The target was a DUF6906 domain-containing protein from Oscillospiraceae.

Target sequence: MKHGKNPTKAQKRIIAYYKLDPADWMVSKATDKQLCLVHRYTDKIRWIDMVRIEEPRKVKATKYA

Starting minibinder sequence: MSKKERLKMLERNEREADRIFEKIKKGKGISKKEIKREYRRKVRALARIVKDAGLDQYKDNVKELRKMPKTASDKKMMSALISMLGLVYDRIKQ

Structure prediction before any mutation:
Amino acid sequence: MKHGKNPTKAQKRIIAYYKLDPADWMVSKATDKQLCLVHRYTDKIRWIDMVRIEEPRKVKATKYA
Amino acid sequence: MSKKERLKMLERNEREADRIFEKIKKGKGISKKEIKREYRRKVRALARIVKDAGLDQYKDNVKELRKMPKTASDKKMMSALISMLGLVYDRIKQ
């Protein structure tokens, strides 16, 4: 609550795009350019650029969970 | 400053900032004065690179970093700096 809000589905996809676990991060600010994330357990701040995540044309061969 | 030199400076400053962050977590090995001095020095270097590389999208982030010593804990401000160093590095490397 004081660290921001739980990320939305769309925000979780953006967080995952940067290889971060969406379960570990809260969104403290969201603009059309960036998300400001705060880590739930360490209070680390991380800025990530907003990316447009459209319907995937093809899933890349990655091994992320 | 060349692209290569910008990337080297960003990488070095990020490594140094990571080390300072770890000392803050331990609560020893670095004074509050030294934390703020190193933080300000690194923010100045970052600001110069952002301006030099024409990365206007990060101007407001640099402004926020300059204000943070007055309003944020040392841990919070250092983690914000580390994040922006990495983000600018990735943007320039593209």

All structures were predicted, and each effect reflects a computed assessment of the interface rather than a measurement.

The first mutant, S83M, was predicted to bind more weakly than the starting design. S83, on binder helix 4, had rested against target R46 and hydrogen-bonded to the backbone of target W47. With methionine there, the binder could not be placed reliably. The longer side chain has no hydroxyl for that bond and probably fitted poorly so close to the target strand.

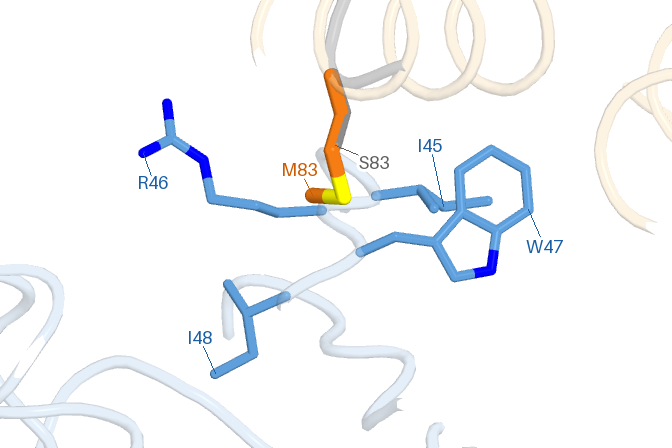
S83M overlaid on the earlier pose, with the old side chain in gray, the new one in orange and target I45, R46, W47 and I48 in blue. Dashes in these pictures mark polar contacts in a single prediction; only those that persist from model to model count as bonds in the text.

L87A, also on helix 4, was expected to hurt binding. The leucine had lain against target W47 and D49, and the mutant gave no dependable binding pose. Trimming it to a methyl group likely removed useful nonpolar cover from the tryptophan. The starting design remained the current lead.

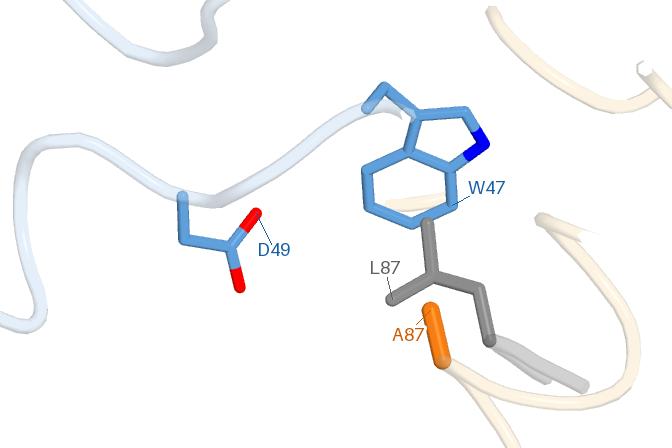
L87A beside target W47 and D49.

Predicted affinity rose with K23A, and this mutant became the current lead. Position 23, on binder helix 1, made no consistent contact with the target as either lysine or alanine, so the contacts did not explain the gain. Alanine favors helices, which may have helped indirectly.

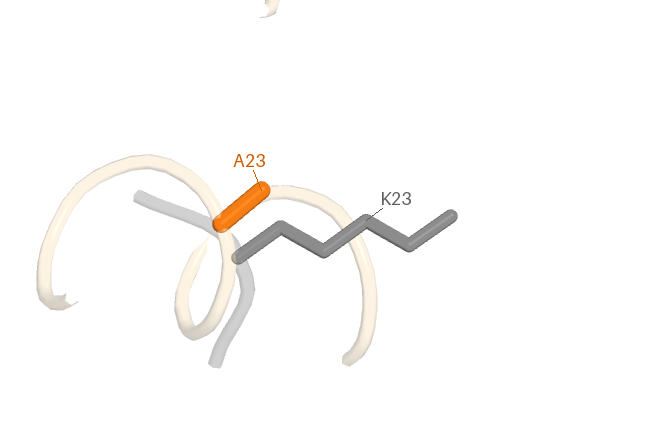
K23A, with no target residue near enough to be drawn.

F21Y+S83T was predicted to impair binding severely. In the current lead, F21 on helix 1 lay against target K44, while S83 bonded to the backbone of target W47. The double mutant had no well-defined position on the target. Both changes were chemically modest, an added hydroxyl and an added methyl, and this result alone could not assign the loss to either.

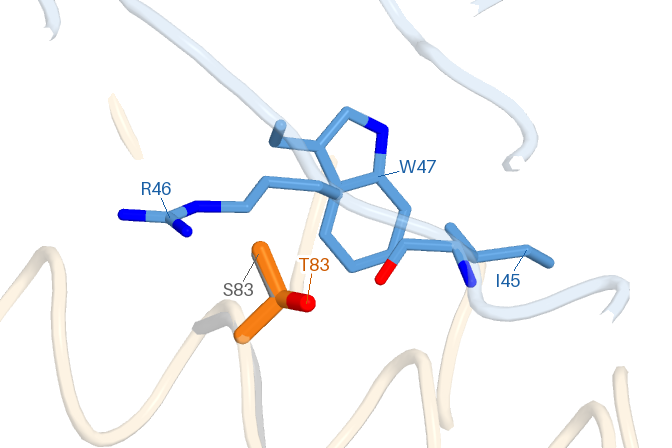
S83T from the double mutant, overlaid on the earlier pose near target I45, R46 and W47.

With Y58K+S83K, predicted affinity fell sharply. Y58, on binder helix 3, had both touched and hydrogen-bonded to target D49, and S83 had supplied the bond to the target backbone. Lysine could in principle pair with D49, but no reliable complex emerged. Losing the aromatic ring, crowding position 83 with a long charged side chain, or both may have been responsible.

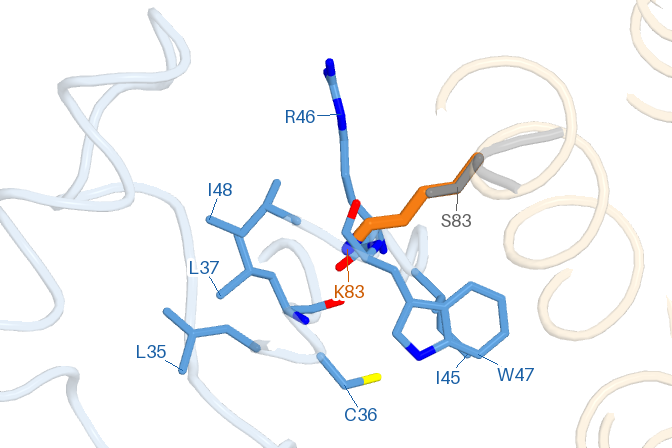
S83K overlaid on the earlier pose, among target L35 to L37 and I45 to I48.

The A80K mutant was predicted to bind far more weakly than the current lead. The small helix 4 alanine had nestled against target I45 and W47, whereas the mutant could not be positioned with confidence. This nonpolar patch probably offered neither room for a lysine nor compensation for burying its charge.

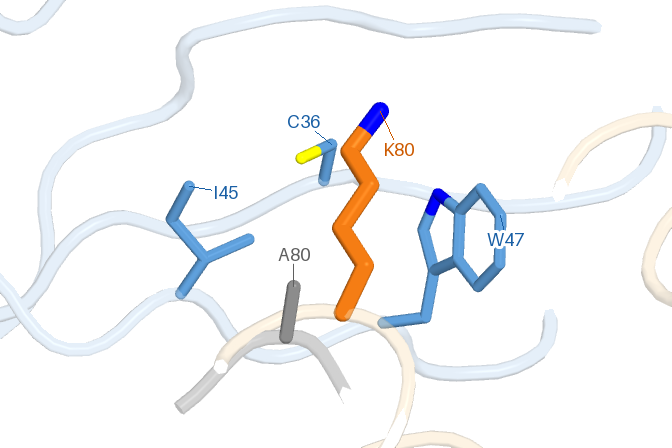
A80K with target C36, I45 and W47.

Y58N+S83Q was expected to hurt considerably. It replaced the binder's hydrogen-bond partners for target D49 and the W47 backbone, and left the binding mode uncertain. Both new amides can form hydrogen bonds, so polarity alone appeared insufficient at one or both sites: asparagine lacks the reach of tyrosine, and glutamine needs more space than serine.

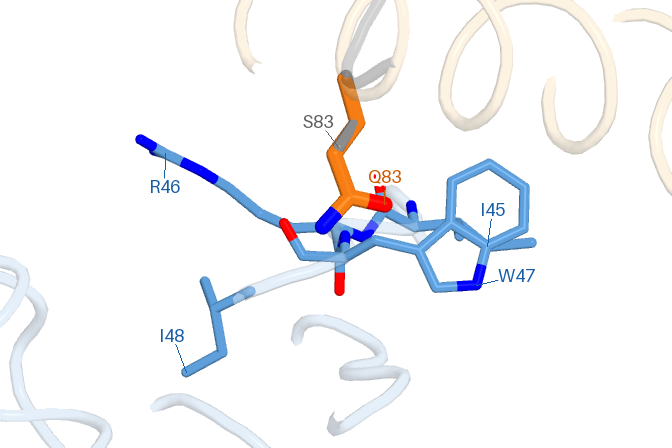
S83Q overlaid on the earlier pose, next to target I45, R46, W47 and I48.

S83T alone caused a large drop in predicted affinity. Threonine retains a hydroxyl like the one that had bonded to the backbone of target W47, yet no convincing pose was obtained. This mutation was thus sufficient to account for the loss with F21Y+S83T. Every replacement tried at position 83 was bulkier than serine, suggesting a site too tight even for an extra methyl group.

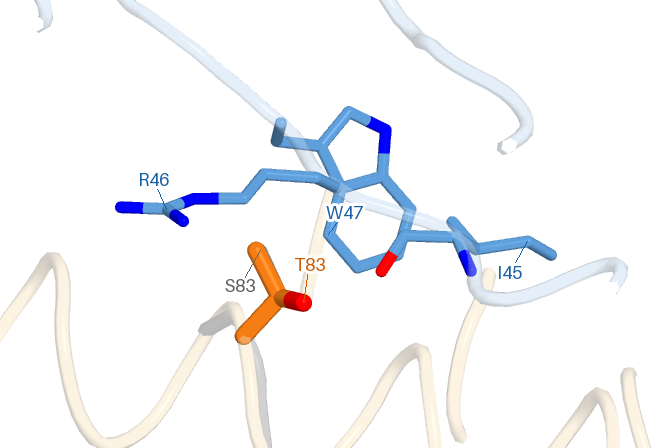
The single mutation S83T overlaid on the earlier pose, with target I45, R46 and W47.

On its own, F21Y was predicted to improve binding greatly, and it joined K23A in the current lead. Tyrosine lay against target K44 as phenylalanine had, while elsewhere a salt bridge between binder R91 and target D49 disappeared. These contacts did not explain the gain, although the hydroxyl may suit the polar surroundings of K44. The earlier pairing with S83T had concealed a favorable mutation.

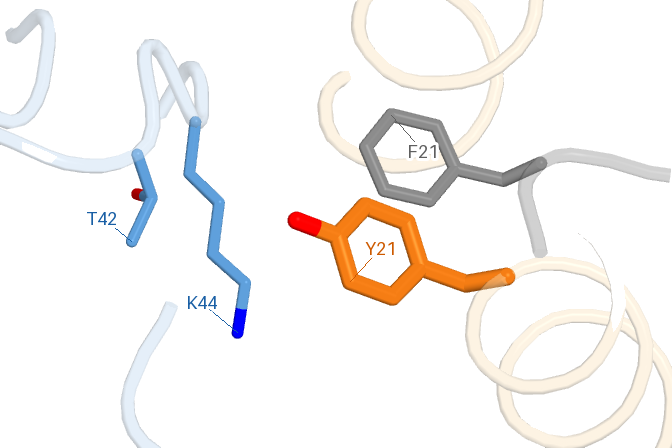
F21Y near target T42 and K44.

Predicted affinity fell steeply for Y58V+Q94D, whose placement on the target was unresolved. Binder Y58 had contacted and hydrogen-bonded to target D49, whereas Q94, at the binder's C-terminus, had no persistent partner. Short, nonpolar valine cannot reproduce that bond, making it a plausible cause, but an effect of the added negative charge could not be excluded.

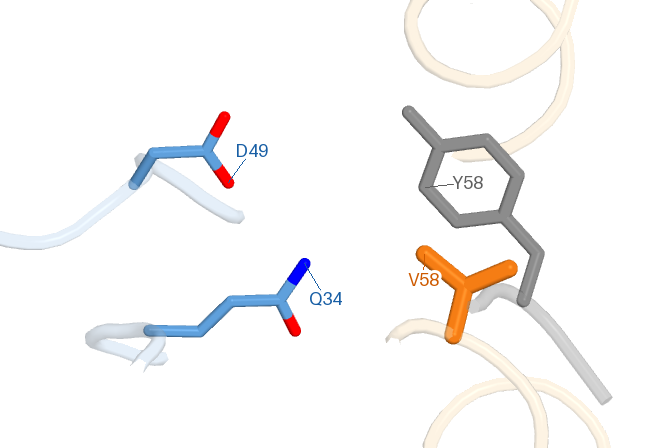
Y58V with target Q34 and D49.

K76M+R91K was expected to help, and both helix 4 mutations were carried into the current lead. Methionine kept the contact that lysine had made with target I45, offering this hydrophobic residue an uncharged neighbor. K91 formed a salt bridge with target D49, where R91 had no longer held a stable contact. Either change could have supplied the benefit, as they were not tested apart.

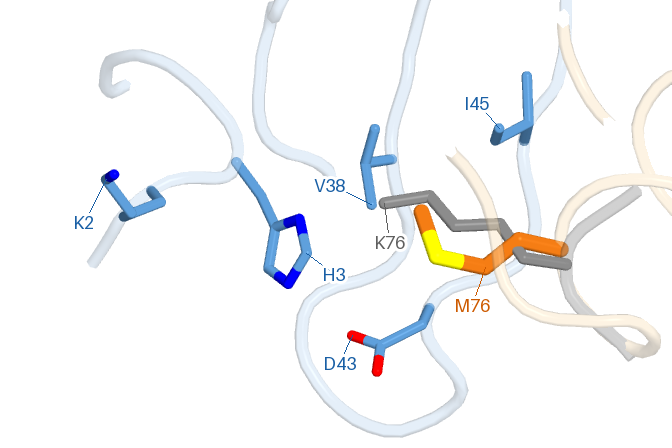
K76M among target K2, H3, V38, D43 and I45.

E64W, on helix 3, was predicted to weaken binding substantially. The glutamate had touched target W47, and the tryptophan reached both W47 and K29. Binder Q57 gained a backbone hydrogen bond with target Q34, which Y58 now also touched. However, binder L65, M68 and A80 all lost contact with W47, suggesting that the bulky ring disrupted packing worth more than the contacts it added.

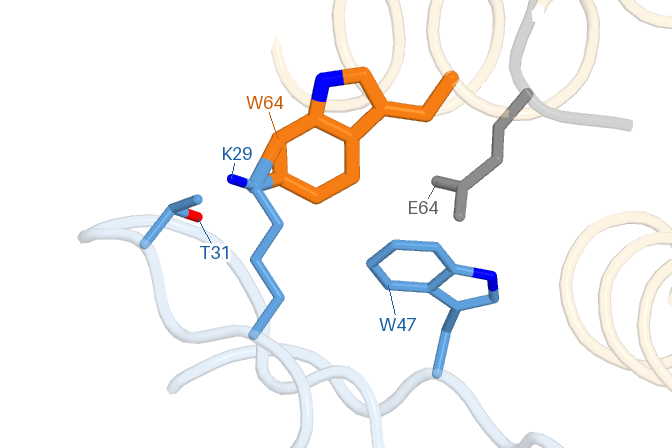
E64W beside target K29, T31 and W47.

K4E left predicted affinity essentially unchanged and was not retained. Neither residue at this helix 1 position engaged the target in a lasting way, consistent with a charge reversal outside the interface mattering little.

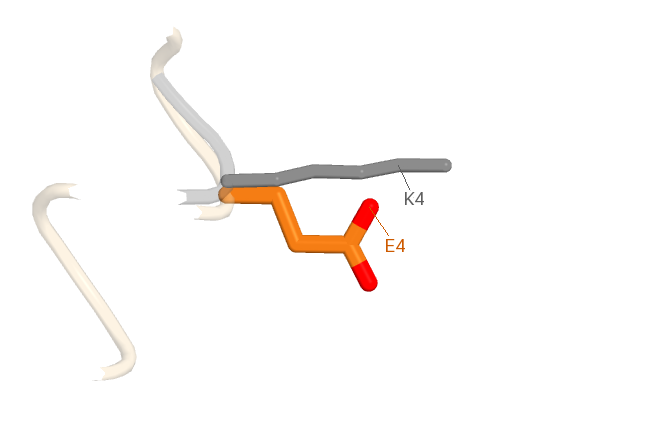
K4E, with no target residue within drawing distance.

N61A was expected to hurt binding badly. The helix 3 asparagine had hydrogen-bonded to target Q34 and leaned on W47, and alanine kept only the W47 contact. The binder shifted, bringing its Q57 against target K33 and Q34 and its Y58 against Q34. Meanwhile, binder L65 and M68 parted from W47, and S79 no longer lay against target K44. The asparagine's bond therefore seemed to help hold the helices in register.

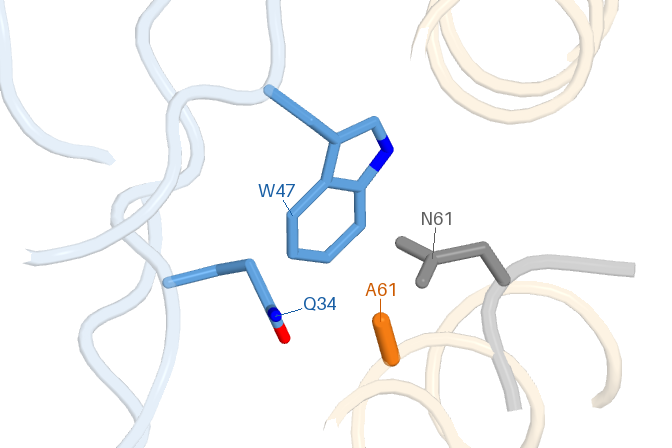
N61A with target Q34 and W47.

Y21F+K91E was predicted to bind much more weakly than the current lead. Phenylalanine still touched target K44, but the salt bridge from position 91 gave way to a glutamate near the likewise negative target D49. Binder N61 also lost its contact with target W47. Charge repulsion and reversal of the favorable F21Y mutation probably both contributed, in unknown proportions.

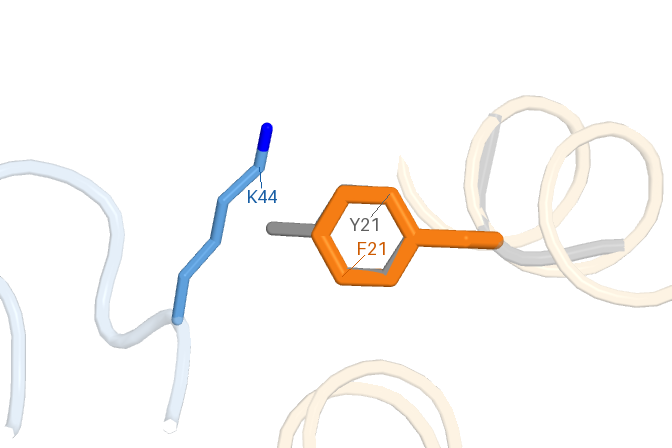
Y21F near target K44, with the old binder overlaid on the new pose.

M68V+L87I lowered predicted affinity markedly. M68 on binder helix 3 had contacted target W47, and L87 had met both W47 and D49, but the mutant yielded no trustworthy pose. Valine and isoleucine are hydrophobic, yet they branch close to the backbone and favor helices less, so either may have spoiled the fit around the tryptophan.

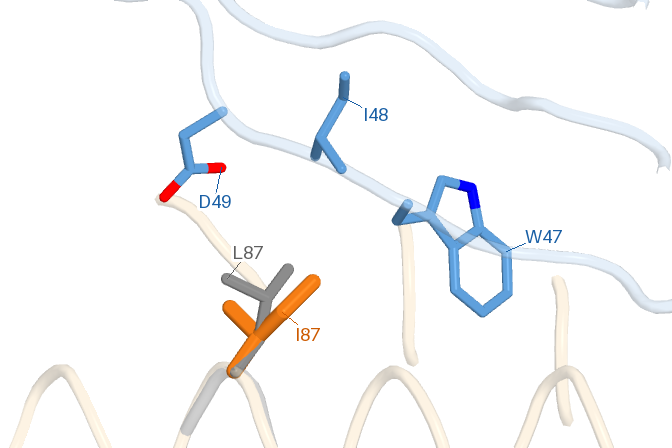
L87I overlaid on the earlier pose, beside target W47, I48 and D49.

The best design overall was K23A+F21Y+K76M+R91K. Its interface was modelled with confidence, and it was predicted to bind far more tightly than the starting design.

Final sequence: MSKKERLKMLERNEREADRIYEAIKKGKGISKKEIKREYRRKVRALARIVKDAGLDQYKDNVKELRKMPKTASDKMMMSALISMLGLVYDKIKQ

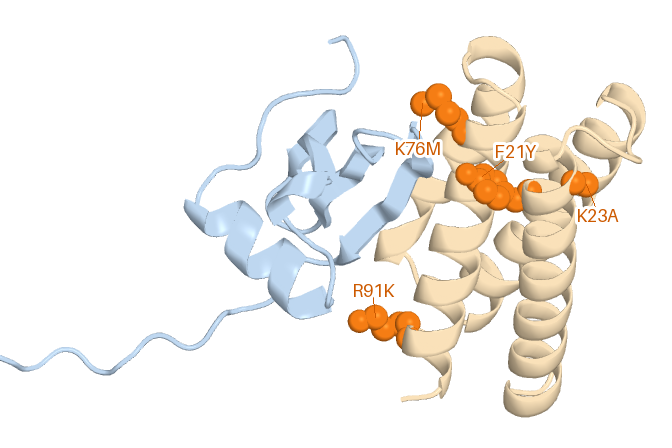
The final complex, with the target in pale blue, the binder in pale orange and side chains that differ from the start as orange spheres.

Taken together, the predictions favored a binder that lay closely along the target strand from K44 to D49 and surrounded W47. Binder L65, M68, A80, M84 and L87 provided a nonpolar cradle for that tryptophan, flanked by N61 and E64. Small residues were preferred next to the strand: alanine at 80 and serine at 83, with S79 and S83 hydrogen-bonding to the target backbone. Polar anchors completed the site, with binder N61 engaging target Q34, and binder Y58 and K91 engaging target D49. Tyrosine was strongly favored over phenylalanine at 21, beside target K44, and alanine over lysine at 23, outside the interface. Methionine at 76, against target I45, was favored in combination with K91.

The predictions argued against larger side chains at binder positions 80 and 83, tryptophan at 64, and truncation of N61 or L87. On the less direct evidence of double mutants, they also disfavored replacing Y58, placing an acidic residue near target D49, and introducing β-branched side chains around target W47.